Interviewer: What is the target?

Designer: A dehydratase from Pseudomonadota, possibly just one domain of it. The site spans several strands and neighbouring loops, mixing hydrophobic and charged side chains. All structures and binding outcomes here are computed, not measured.

Interviewer: The target's sequence is: MNEELYEEIQVGFHLPAFQAPPVSRQALAIYCGASGDHNPIHVDIDFAKSAGLDDVIAHGMLVMAYAGRMLTNWMPQSSIKNFDIRFLNMTEIGEKICSNGVVREKFIEANQKFLVVEVLAKGQDGLSKLSGSATLSFP

The starting antibody Fv, numbered sequentially along each chain, is: VH: QVKLQQSGAEFVKAGASVKLSCKTSGYTIRKLAMHWVKQSPGQGLEWIGEISSKFDFINYNQKFKGKATLTVDKSSSTAYMHLNSLTSEDSAVYYCTSVKNGKFSWGQGTTVTVSS VL: DIELTQSPLSLPVSLGDQASISCTSSQSVLTVVGYDFLHWYLQKPGQSPKLLIYTGSPDHSGVPDRFSGSGSGTDFTLKISRVEAADLGIYFCSQVFFFDETFGGGTKLEIK

Each round is compared with the parent, the best design so far. In the first, heavy-chain F57→V replaces a ring lying against target L88 and S128. Does it sacrifice binding strength?

Designer: No, predicted strength is about preserved, and the parent stays. Valine keeps target L88 and trades S128 for R86, while heavy-chain K31 gains a hydrogen bond to the target's G52 backbone. These exchanges may roughly cancel.

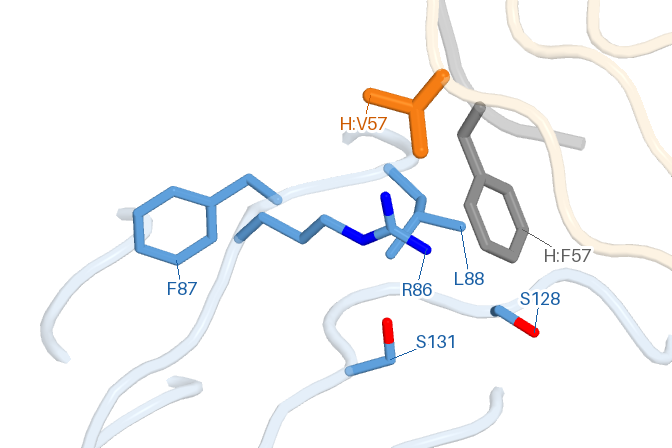
Heavy-chain F57→V near target R86, L88 and S128, with the old side chain gray, the new one orange and target residues blue. Throughout, dashed lines are the polar contacts of just the one model drawn; only those that persist from model to model count as bonds in the text.

Interviewer: Light-chain F98 rests on target H14, and its backbone hydrogen-bonds to K122. With F98→L, would binding suffer?

Designer: No, predicted binding actually improves, making this the parent. Leucine keeps the backbone bond without touching H14, and heavy-chain S52 loses its bond to target L88. The ring seems dispensable, but these contacts don't explain the gain.

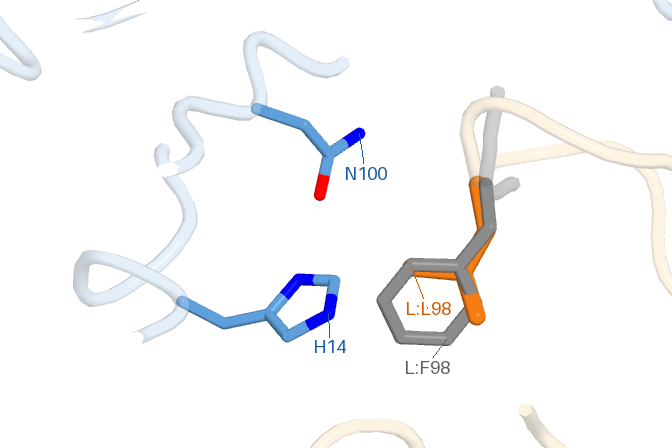
Light-chain F98→L beside target H14 and N100.

Interviewer: Next come heavy-chain F55→Y and F57→K, with light-chain F37→Y and G56→N. The heavy-chain rings flank target L88, light-chain F37 covers a patch including target C98 and Q124, and light-chain G56 grazes Q124. Good or bad for binding?

Designer: Very bad, by prediction, with no reliable placement on the target. Adding polarity to three packed rings may be costly, but no single change can be blamed.

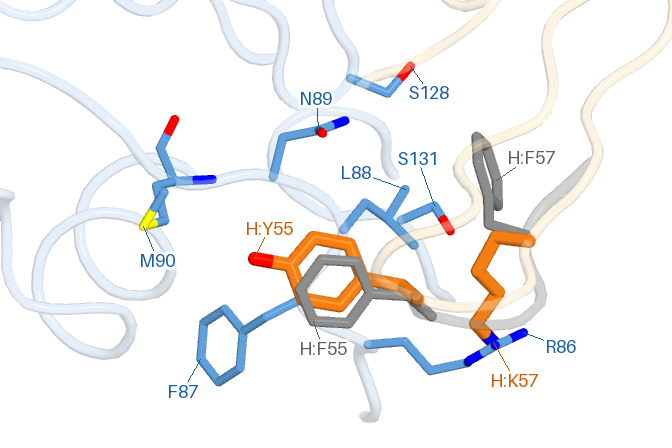
Heavy-chain F55→Y and F57→K overlaid on the parent's pose, near target R86, L88 and S128.

Interviewer: Heavy-chain D56 only brushes target R86. If D56→Y were the only difference, would binding remain the same?

Designer: No, it is predicted to decrease. Tyrosine also just brushes R86, so contacts explain little. Perhaps aspartate's negative charge helps near that arginine.

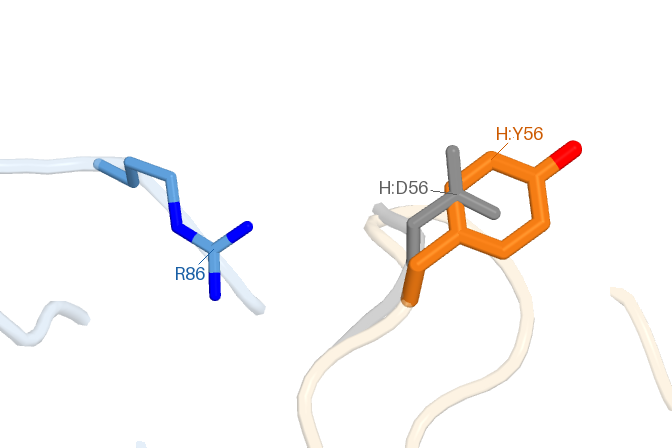
Heavy-chain D56→Y beside target R86.

Interviewer: Now heavy-chain D56→N joins light-chain D36→N, F97→L and F99→Y. On the light chain, D36 forms a salt bridge with target K96, F97 contacts target C98 and N100, and F99 lies across target strands at V102 and L120. Does this sacrifice strength?

Designer: Yes, predicted strength falls steeply, and the pose becomes uncertain. Removing acids near basic residues could hurt, as could altering either ring; the effects can't be separated.

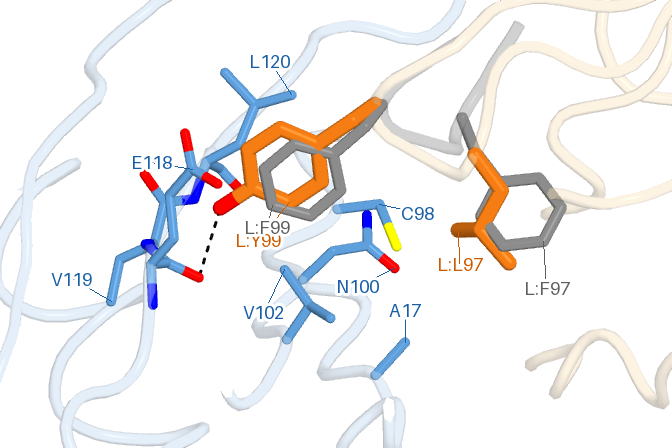
Light-chain F99→Y and F97→L with target C98, N100, V102 and L120.

Interviewer: Light-chain E101 makes a salt bridge with target K122. Would binding suffer with E101→R?

Designer: Yes, badly in the prediction, which finds no convincing pose. The change removes an attraction and probably sets two positive charges against each other.

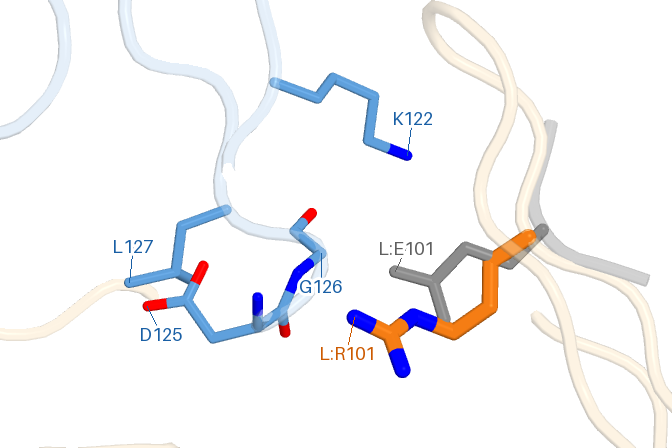
Light-chain E101→R overlaid on the parent's pose, near target K122 and G126.

Interviewer: Take heavy-chain F104→W with light-chain V96→K, L98→G and F99→Q. Heavy-chain F104 leans on target D125. Light-chain V96 and L98 bond through their backbones to target K122, and light-chain F99 covers the strands. Good or bad?

Designer: Very bad, as modelled, without a dependable pose. Lysine near target K122, a floppier loop or lost hydrophobic packing might each contribute.

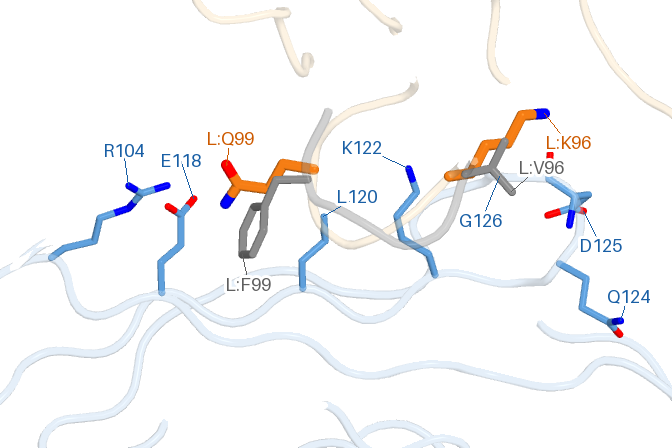
Light-chain F99→Q and V96→K overlaid on the parent's pose, near target E118, L120 and K122.

Interviewer: Heavy-chain N101 hydrogen-bonds to target D54. With N101→R alone, would binding remain the same?

Designer: No, predicted binding increases, and this becomes the parent. Arginine forms salt bridges with target E92, E95 and D125, while heavy-chain G102 gains a backbone bond to D125. Reaching that acidic cluster likely outweighs losing D54 and approaching the target's positive K129.

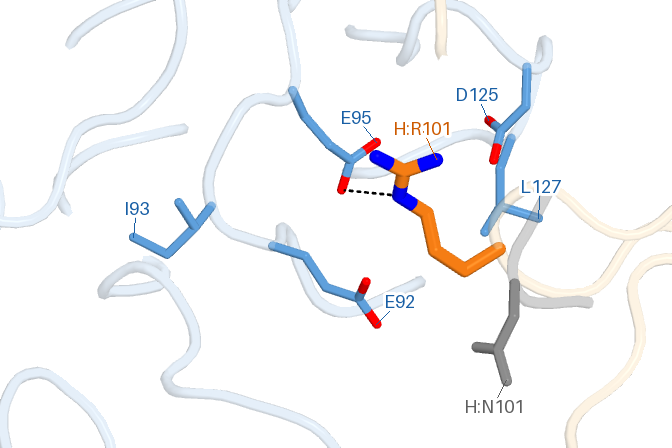
Heavy-chain N101→R near target E92, E95 and D125, with the old binder overlaid on the new pose.

Interviewer: Then heavy-chain F55→A, with light-chain Y54→N, G56→A and L98→F. Heavy-chain F55 touches target L88. Light-chain Y54 lies on target Q124 and D125, light-chain G56 skims Q124, and light-chain L98 has its backbone bond. Is strength sacrificed?

Designer: Yes, predicted strength drops. The alanines contact target L88 and Q124, and the backbone bond survives, but asparagine leaves D125 and heavy-chain R101 loses target E95. Those losses may matter, though no change is isolated.

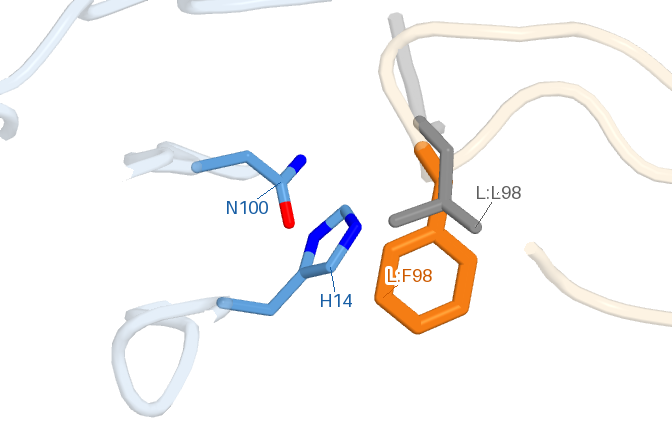
Light-chain L98→F beside target H14 and N100.

Interviewer: Light-chain F99 spans target N100 to V102 and E118 to L120. Would binding suffer with F99→S?

Designer: Yes, predicted binding suffers severely, leaving no trustworthy pose. Serine is probably too small and polar to cover that patch. The earlier tyrosine and glutamine variants also fit a preference for phenylalanine, although both carried other changes.

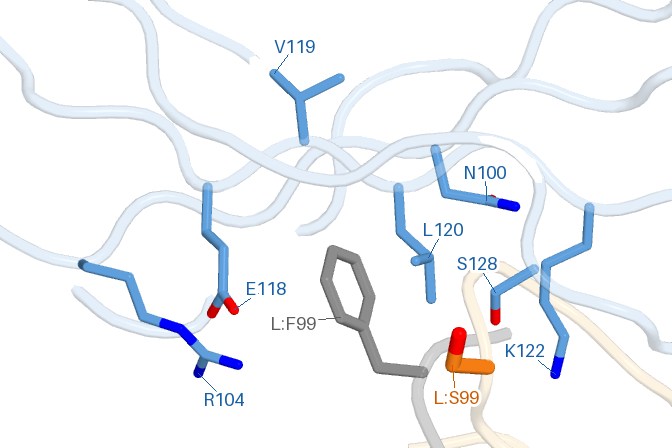
Light-chain F99→S overlaid on the parent's pose, near target N100, E118 and L120.

Interviewer: Light-chain E101→M puts a neutral residue in place of target K122's salt-bridge partner. Good or bad?

Designer: Very bad for predicted binding. Methionine hardly reaches K122, and heavy-chain R101 loses target E95. Since neutral and positive replacements both fare poorly, the negative charge itself seems important.

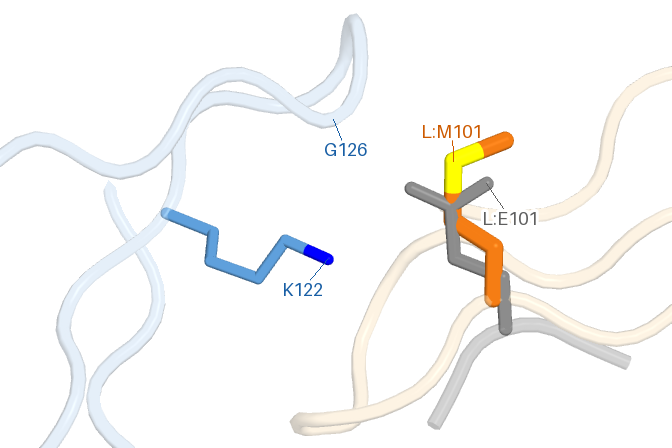
Light-chain E101→M beside target K122 and G126.

Interviewer: Consider heavy-chain V99→L with light-chain V29→F, D59→L and L98→Q. Heavy-chain V99 sits against target D125 and L127. On the light chain, V29 and D59 have no lasting contact, while L98 bonds to target K122. Would binding remain the same?

Designer: No, it is predicted to increase, and all four carry forward. Heavy-chain L99 adds target G126, perhaps filling space better. Light-chain Q98 keeps the backbone bond, F29 grazes target Q19, and L59 touches nothing steadily. Other contacts shift both ways, so credit belongs to the set.

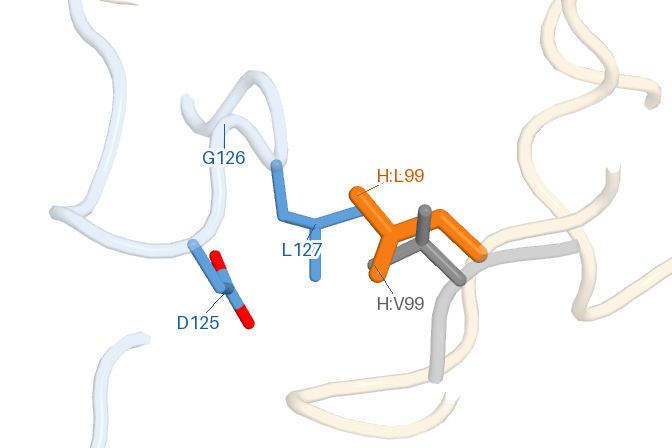
Heavy-chain V99→L with target D125, G126 and L127.

Interviewer: Heavy-chain F57 now contacts target L88, L120, S128 and S131. Does F57→M sacrifice strength?

Designer: Yes, predicted strength declines. Methionine retains only L88. Valine is tolerated in the first round, when the ring covers less, so its value may depend on the parent.

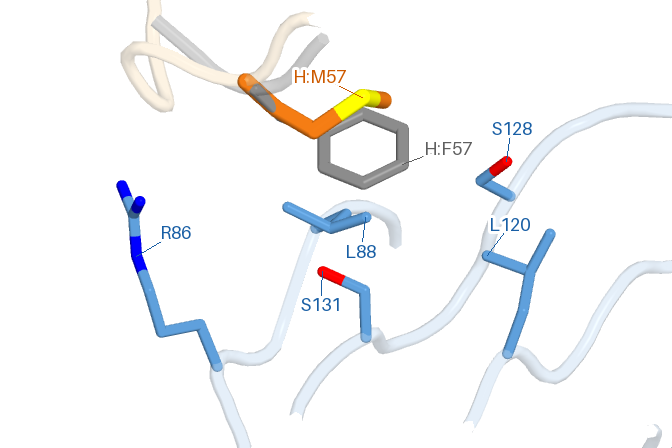
Heavy-chain F57→M near target L88, L120, S128 and S131.

Interviewer: Light-chain Y35 has no persistent target contact. Would binding suffer with Y35→S?

Designer: No, it is predicted to hold about steady, and the parent stays. Serine makes no steady contact either, which probably explains the indifference.

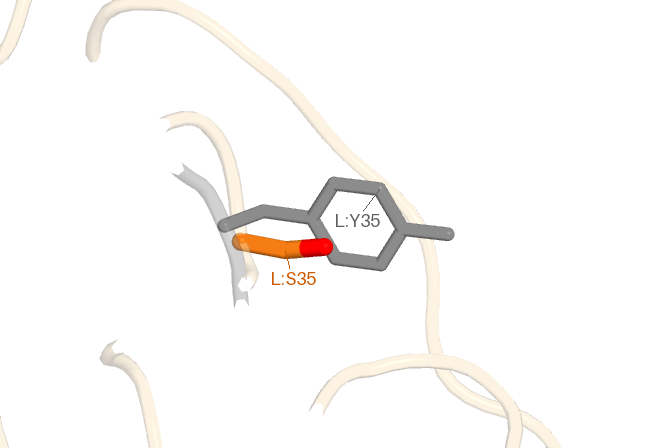
Light-chain Y35→S, with no target residue close enough to draw.

Interviewer: Which design is best overall?

Designer: The one from round twelve, predicted to bind far better than the start, with a confidently modelled interface. It carries heavy-chain V99→L and N101→R, and light-chain V29→F, D59→L and F98→Q, the last by way of leucine.

Its sequence is: VH: QVKLQQSGAEFVKAGASVKLSCKTSGYTIRKLAMHWVKQSPGQGLEWIGEISSKFDFINYNQKFKGKATLTVDKSSSTAYMHLNSLTSEDSAVYYCTSLKRGKFSWGQGTTVTVSS VL: DIELTQSPLSLPVSLGDQASISCTSSQSFLTVVGYDFLHWYLQKPGQSPKLLIYTGSPLHSGVPDRFSGSGSGTDFTLKISRVEAADLGIYFCSQVFQFDETFGGGTKLEIK

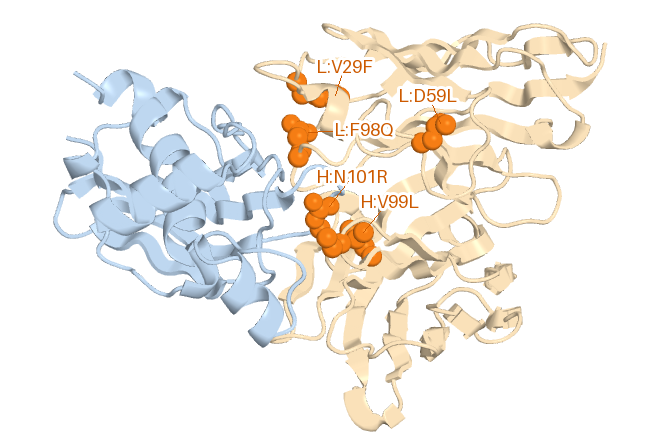
The final complex, with the target pale blue, the binder pale orange and side chains differing from the start as orange spheres.

Interviewer: What does this target want from a binder?

Designer: The predictions favor complementary charges: glutamate at light-chain 101 for target K122, and arginine at heavy-chain 101 for target E92, E95 and D125. They favor phenylalanine at light-chain 99 over target V102 and L120, and, in the final setting, at heavy-chain 57 over target L88. Light-chain 98 bonds through its backbone and accepts leucine or glutamine. Leucine at heavy-chain 99 and the light-chain D36 salt bridge with target K96 belong to the best design, though neither is tested alone.

The predictions argue against removing or reversing the charge at light-chain 101, putting a small polar residue at light-chain 99, or using tyrosine at heavy-chain 56 or methionine at heavy-chain 57.